# Editing a helical minibinder against an orphan protein from Gammaproteobacteria

Target sequence: MNSQQKSECPSFPAFPQSLNPIKKLKQRFKELWAQLDTLESTKKIVTGSLGQREVIDTGMFTSWKVKVKNLLVIACGENSQHFKAFIEGEKPSSMESEYSIKKRLGAIFEAAKEDFEGGYLVSLKQLVQAEFFESELEQAEELLNNKRWDIQIFFN

Starting binder sequence: SIVKYIKSLYSKAKTGKMSKKRAKKRLKKVIRYLKQQIKSVKTHIKDVEELLREDPGNKQLKRILKLLRRVLKALKVILEFAKKVYKKI

Backbone model:
Amino acid sequence: MNSQQKSECPSFPAFPQSLNPIKKLKQRFKELWAQLDTLESTKKIVTGSLGQREVIDTGMFTSWKVKVKNLLVIACGENSQHFKAFIEGEKPSSMESEYSIKKRLGAIFEAAKEDFEGGYLVSLKQLVQAEFFESELEQAEELLNNKRWDIQIFFN
Amino acid sequence: SIVKYIKSLYSKAKTGKMSKKRAKKRLKKVIRYLKQQIKSVKTHIKDVEELLREDPGNKQLKRILKLLRRVLKALKVILEFAKKVYKKI
């Protein structure tokens, strides 16, 4: 038996079989997004020799930054604009508070989260709208609308 | 088209152009494929529903959810058709 008979079955398009890696990344985005709210709650105004500054918990902020960098590498890649923007964005300007940096990094993280979710949705939309799936939807509707489709198997 | 392929297997088995054993084997592969797609689409529906709970006014999420539900219904209909053809061969 040659392989030609085994390969005669048509290949149909498929939805991605598992979203487990995507679900893990989505959950991680959600967790780290929620940690920004927790980090915001640590904000204090501290008076120093150069005036008042907004400060946040430094240890918590450092931990969050490391976790987000790891997530962005996995989800977006080391060469992605989101990762590069995050690395550049964590550099302080002169006299810049950690709170100011946190706000900038939070915005970059939010954009990455939205693009991750958006890319997934575009992929699903494109697959459903592909000519093949539109044809399958039409034929399934024909089967549903034919009250006698069991009988039609034998006559068609 | 999946439906046309199923009908073709039935026709070939009934006219002798393909053995019943071979037609059933190929139809079993189609049924397995359909079951996998249904499982995958159900998972995608759950993920989109979760995203929609986080952003309830998102029209894009609502539209995609509606499309996925239509696809799920269609796949279930085609699966039942395939199962009936399998029994009739």

The site on this orphan protein combines a proline-rich loop, running roughly from Glu8 to Leu19, with a short helical stretch around Lys23 and the helices near the C-terminus. It mixes aromatic and aliphatic side chains with charged ones. The binder has 89 residues and three helices, and at the start it has no reliable placement on the target.

All structures and binding effects described here are computed; none is measured. Each step applies its edits to the best design so far and is compared with it.

## Step 1: Q60N, L61S and K88N

Together, Q60N, L61S and K88N are predicted to leave binding essentially unchanged. All three shorten side chains in the binder's third helix, and the binder's position is uncertain with or without them. The starting design stays.

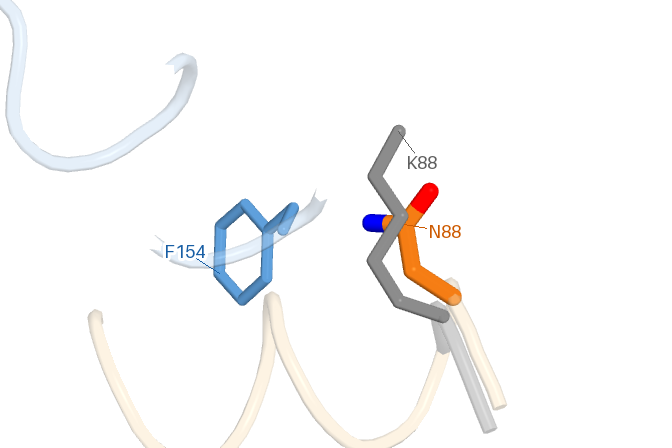
K88N near target Phe154, with the old side chain in gray, the new one in orange and the target in blue. The close-ups each come from a single predicted structure, whose polar contacts are dashed; the text counts only contacts that most of the models share.

## Step 2: V3S

V3S is computed to be unfavorable. It replaces a branched hydrophobic side chain in the first helix with a small polar one. Neither version docks convincingly, so contacts cannot explain the loss, and Val3 is retained.

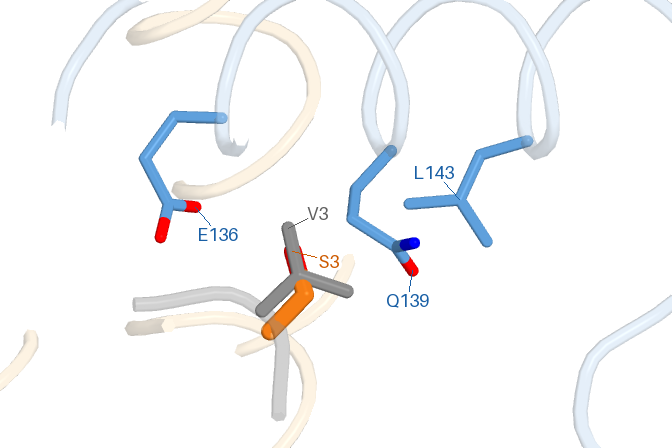
V3S with target Glu136, Gln139 and Leu143.

## Step 3: Y10F

Y10F makes little difference to the calculation. Removing this hydroxyl from the first helix preserves the aromatic ring, but the binder still fails to settle on the target. The edit is set aside.

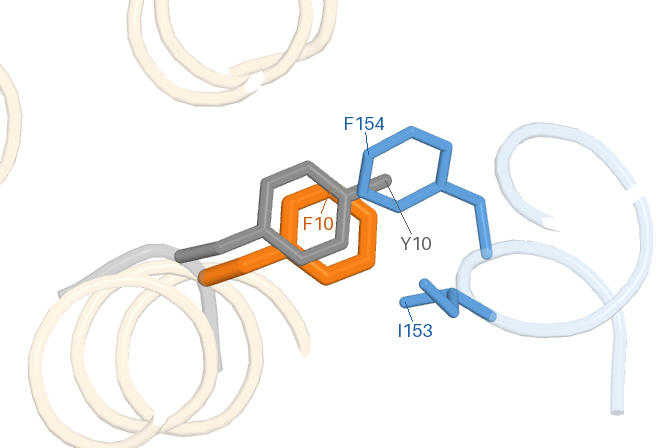
Y10F beside target Ile153 and Phe154.

## Step 4: E80S

E80S is computed to be about neutral. It removes a negative charge from the third helix, and the serine finds no consistent partner on the target. The starting design remains the best so far.

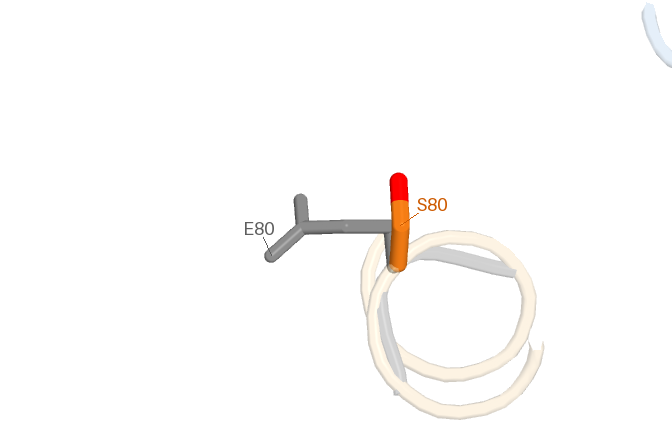
E80S, with no target residue near enough to be shown.

## Step 5: Q37Y, R70Y and I78Q

The combination of Q37Y, R70Y and I78Q is disfavored by the calculation. Tyrosines replace polar residues in the second and third helices, while a hydrophobic position in the third turns polar. With no dependable complex to inspect, the cause is unclear. None is kept.

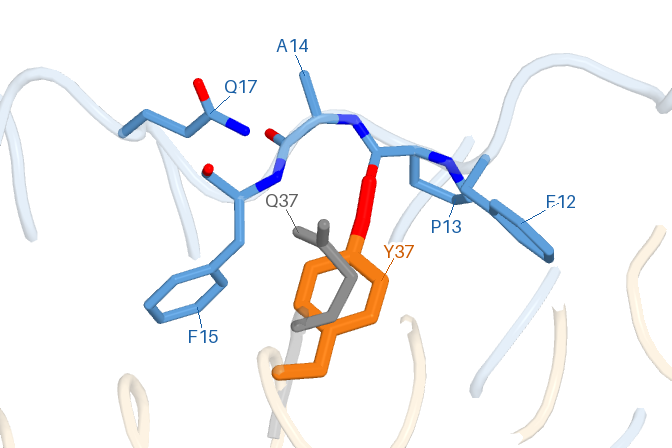
Q37Y beside target Phe12, Pro13, Ala14, Phe15 and Gln17.

## Step 6: K4N, H44Y and K84N

K4N, H44Y and K84N leave predicted binding about where it was. The first and third helices each lose a positive charge, and the second gains a larger ring. The binder's placement remains unresolved, and the edits are dropped.

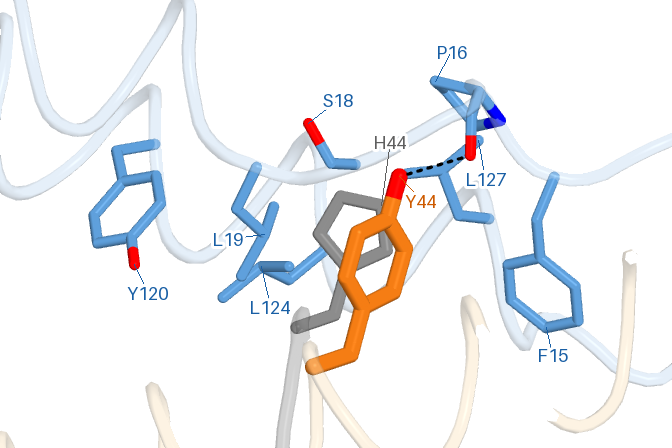
H44Y among target residues including Phe15, Pro16, Leu19 and Tyr120.

## Step 7: V41L

For V41L, the calculation shows no real preference. A slightly larger hydrophobic side chain in the second helix does not produce a well-defined complex, so Val41 stays.

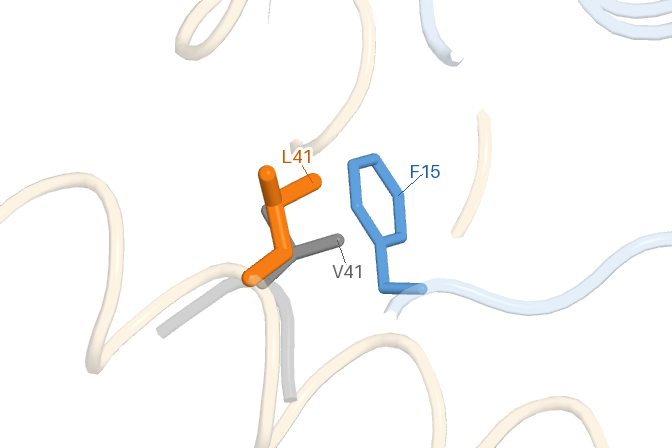
V41L next to target Phe15.

## Step 8: H44N

H44N is predicted to boost binding greatly. The binder now takes up a defined position, with Asn44 in its second helix hydrogen bonding to the backbone of target Pro16.

Loops often leave backbone groups available for pairing, and asparagine's short amide is well suited to reach them. The rings of histidine and of the tyrosine tried in step 6 may fit this spot less well. Since the edit comes alone, the gain belongs to it, and this becomes the best design so far.

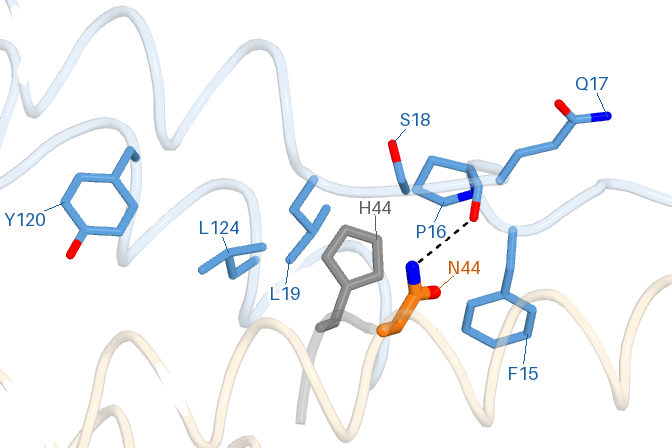
H44N against target Phe15 through Leu19, with Tyr120 and Leu124 nearby.

## Step 9: D47Q

D47Q is predicted to diminish binding. In the second helix, binder Asp47 forms a salt bridge with target Lys23, rests against Leu19 and hydrogen bonds to its backbone. Glutamine keeps the Leu19 contacts and adds hydrogen bonds to target Ser18 and Asn20, but loses Lys23.

Binder Thr43 also leaves target Ser18, and binder Tyr5 loses its bond to the target's Glu8 backbone. The new neutral bonds apparently cannot make up for the charge pair and these other losses. Asp47 stays.

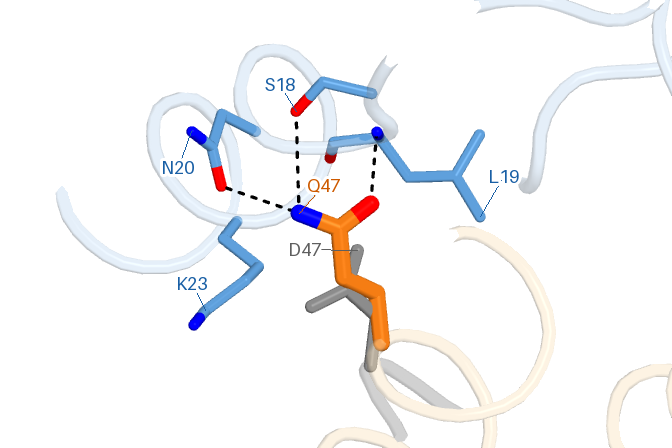
D47Q with target Ser18, Leu19, Asn20 and Lys23.

## Step 10: R26F and Y33Q

The pair R26F and Y33Q is computed to be strongly unfavorable. Before the edits, binder Arg26 forms a salt bridge with target Glu8, while binder Tyr33 lies against target Phe12 and hydrogen bonds to the Pro13 backbone. Afterward, the binder no longer docks reliably.

The second helix gives up both a charge and a ring facing the loop, and either loss could be responsible. Both edits are discarded.

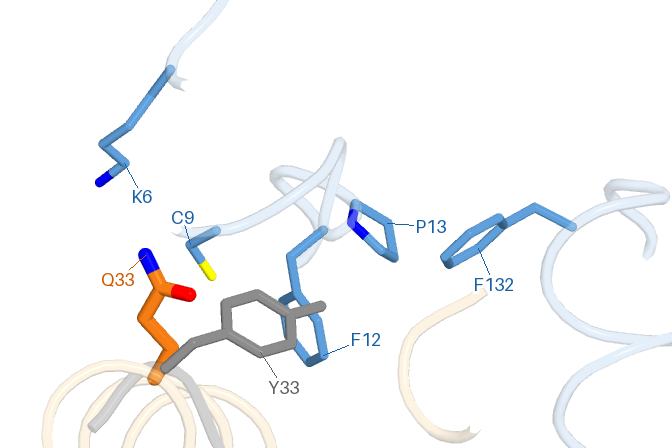
Y33Q near target residues including Phe12, Pro13 and Phe132.

## Step 11: K7M, S11K and S40N

K7M, S11K and S40N are jointly favored by the calculation. In the first helix, binder Lys7 touches only target Ile153, whereas methionine also reaches Leu143 and Asn156. Binder Ser11 merely grazes target Phe154; the longer lysine lies along Ile153 and Phe154 and hydrogen bonds to the backbone of Ile153 and Asn156.

In the second helix, Asn40 adds a hydrogen bond to the target's Phe15 backbone and extends serine's contact with that residue to Pro16 and Gln17. Elsewhere, binder Lys73 pairs with target Glu141, and binder Lys88 meets target Asp150. Fuller hydrophobic coverage and new backbone bonds could each contribute. All three edits carry forward.

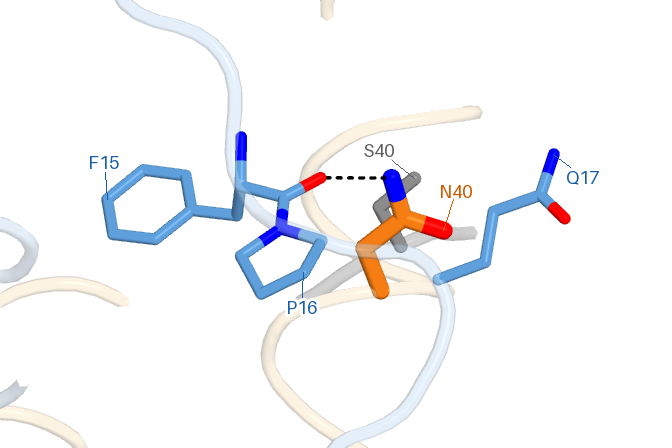
S40N alongside target Phe15, Pro16 and Gln17.

## Step 12: Y33M and L61V

Y33M with L61V is predicted to diminish binding sharply. Binder Met33 still touches target Phe12, but loses tyrosine's packing and backbone hydrogen bond at Pro13. In the third helix, the shorter Val61 scarcely reaches target Leu121, which leucine contacts well.

Other contacts go too, including the salt bridge from binder Lys73 to target Glu141. Both designs that replace Tyr33 fare badly, suggesting that its ring and hydroxyl matter, though each carries a second edit. The step 11 design stands.

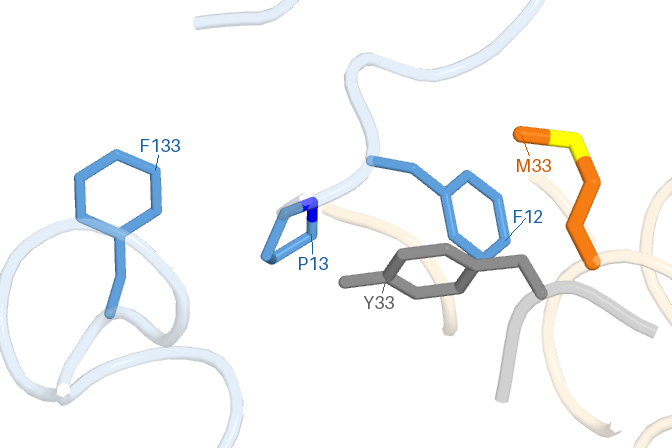
Y33M with target Phe12, Pro13 and Phe133.

## Step 13: L75E

L75E is heavily disfavored by the calculation. Binder Leu75, in the third helix, sits against target Phe133. Glutamate loses that contact and only brushes target Phe15 and Phe132. A carboxylate among these rings probably gives up water without finding a polar partner.

The binder's N-terminus also loses its hydrogen bonds to target Glu136, and scattered new contacts do not compensate. The edit is dropped.

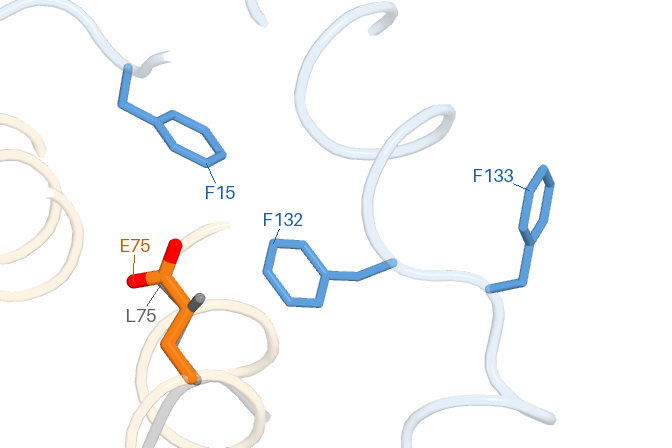
L75E among target Phe15, Phe132 and Phe133.

## Step 14: L67Q and E80K

L67Q and E80K together are computed to be favorable. Both lie in the third helix and keep their partners: position 67 touches target Ala130, and position 80 touches target Leu144. Binder Gln60 gains a hydrogen bond to target Lys125, while the salt bridge between binder Lys73 and target Glu141 disappears.

These contacts do not clearly explain the gain. Lysine may suit this acidic stretch of the target better than glutamate, although it forms no salt bridge itself. Both edits join the best design so far.

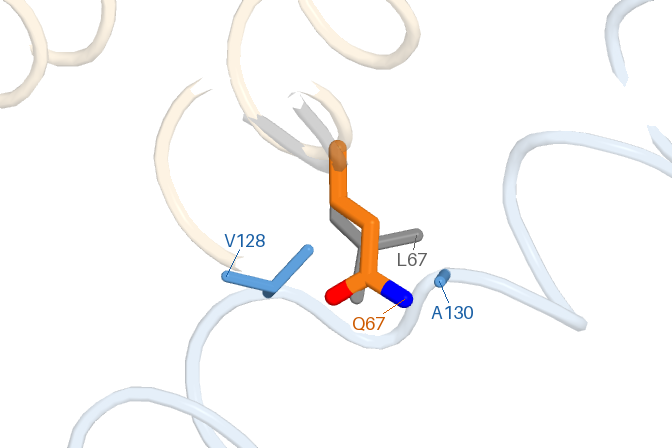
L67Q near target Val128 and Ala130.

## Step 15: L34N and L75F

L34N plus L75F is predicted to boost binding. Position 34 in the second helix has no lasting target contact in either form. Binder Phe75 keeps leucine's contact with target Phe133 and also reaches Phe15, spanning the target's helix and loop.

Nearby, binder Gln67 meets target Val128, binder Leu68 meets target Phe15, and the Lys73 salt bridge returns, though binder Ala74 and Ile78 lose some packing. An aromatic ring filling the patch that disfavored glutamate is a plausible explanation, but L34N could also contribute. Both are kept.

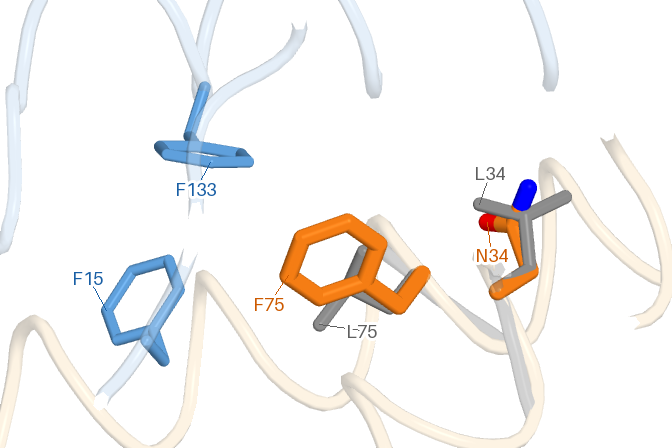
L75F and L34N, shown with target Phe15 and Phe133.

## Step 16: M7P and Y10M

The edits M7P and Y10M are computed to be highly unfavorable. Binder Pro7 retains only target Ile153, losing Leu143 and Asn156. Binder Tyr10 covers target Trp149, Asp150, Ile153 and Phe154, while methionine reaches just Trp149 and Ile153.

Proline also lacks the backbone NH that helical hydrogen bonding requires, so it may distort the first helix. That would fit the contacts lost by binder Ile2 and Lys11. Neither edit is kept.

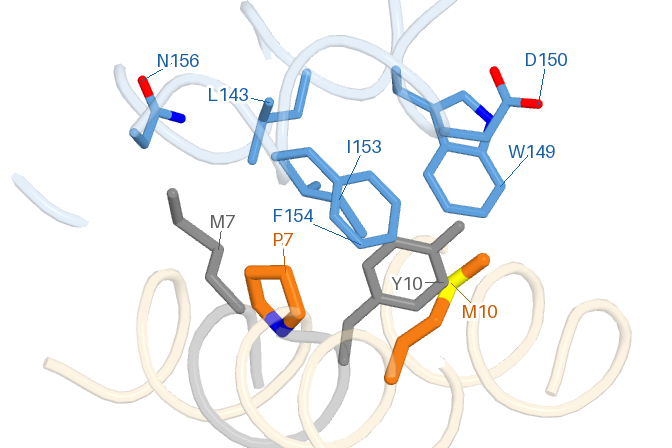
Y10M and M7P against target residues including Leu143, Trp149, Ile153 and Phe154.

## Step 17: K4Q and Y10V

K4Q with Y10V is disfavored by the calculation. Binder position 4 hardly touches target Gln139 in either form. Binder Val10 keeps target Ile153 and Phe154 but loses Trp149 and Asp150, and the binder's Met7 and Lys11 lose packing as well.

The smaller side chain at position 10 is the likelier cause, as valine cannot cover the same breadth of surface. The step 15 design stays.

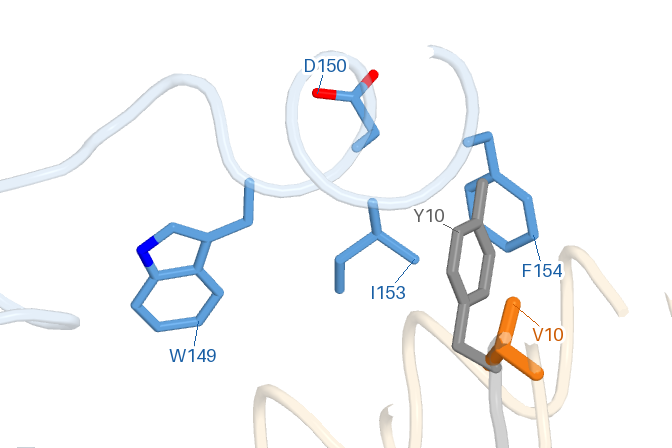
Y10V with target Trp149, Asp150, Ile153 and Phe154.

## Step 18: S1A and L51Q

S1A and L51Q together are predicted to diminish binding substantially. Binder Ala1 lacks serine's hydroxyl but still hydrogen bonds to target Glu136 through its backbone. Binder Leu51, in the second helix, lies against target Lys23 and Lys26, whereas glutamine makes no stable contact.

Binder Thr43 and Asp47 also lose packing on the target. Lysine's hydrocarbon stem offers a nonpolar surface, and leucine may hold this end of the helix against it, though the two edits are not tested apart. Both are discarded.

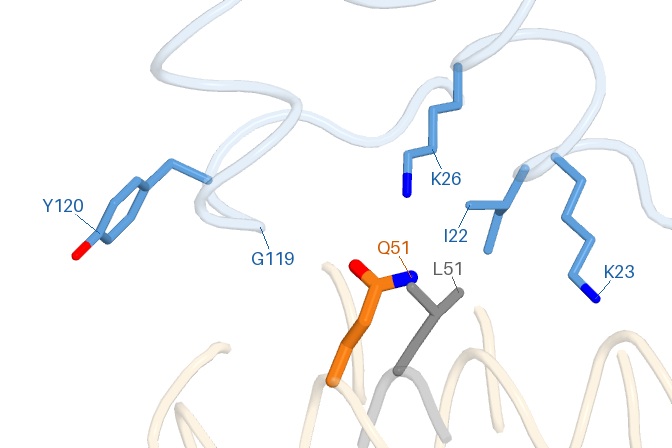
L51Q near target residues including Lys23, Lys26 and Tyr120.

## The resulting design

The best design overall comes from step 15 and carries K7M, S11K, L34N, S40N, H44N, L67Q, L75F and E80K. It is predicted to bind far better than the start, with a confidently modelled interface.

Final binder sequence: SIVKYIMSLYKKAKTGKMSKKRAKKRLKKVIRYNKQQIKNVKTNIKDVEELLREDPGNKQLKRILKQLRRVLKAFKVILKFAKKVYKKI

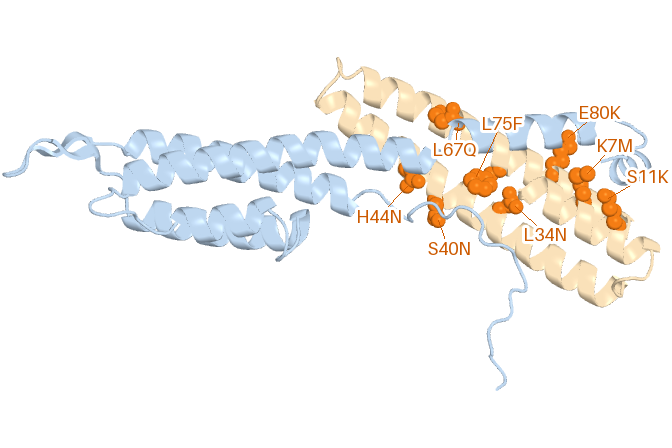
The final complex, with the target in pale blue, the binder in pale orange and side chains changed from the start as orange spheres.

## What this target wants from a binder

Along the target's loop, the predictions favor polar side chains that pair with its backbone. Binder Asn44 at Pro16 has the clearest support, joined by Asn40 and Gln37 at Phe15, and Tyr33 at Pro13. Just beyond, target Lys23 is best met by an acid at binder position 47, with hydrophobic Leu51 alongside.

Target Phe15 and Phe133 favor a large hydrophobic side chain at binder position 75, supported by Leu68 and Val71. The target's C-terminal patch of Leu143, Trp149, Ile153 and Phe154 is covered by binder Met7, Tyr10, Lys11 and Phe81. In the final model, the binder's N-terminus hydrogen bonds to target Glu136, and binder Arg70, Lys73 and Lys88 pair with target Glu134, Glu141 and Asp150, respectively.

The calculations argue against a negative charge at binder position 75, glutamine in place of Asp47 and serine in place of Val3. Less directly, because those edits come in pairs, they also disfavor replacing Tyr33 or Leu51, shrinking Tyr10 and placing proline in the first helix.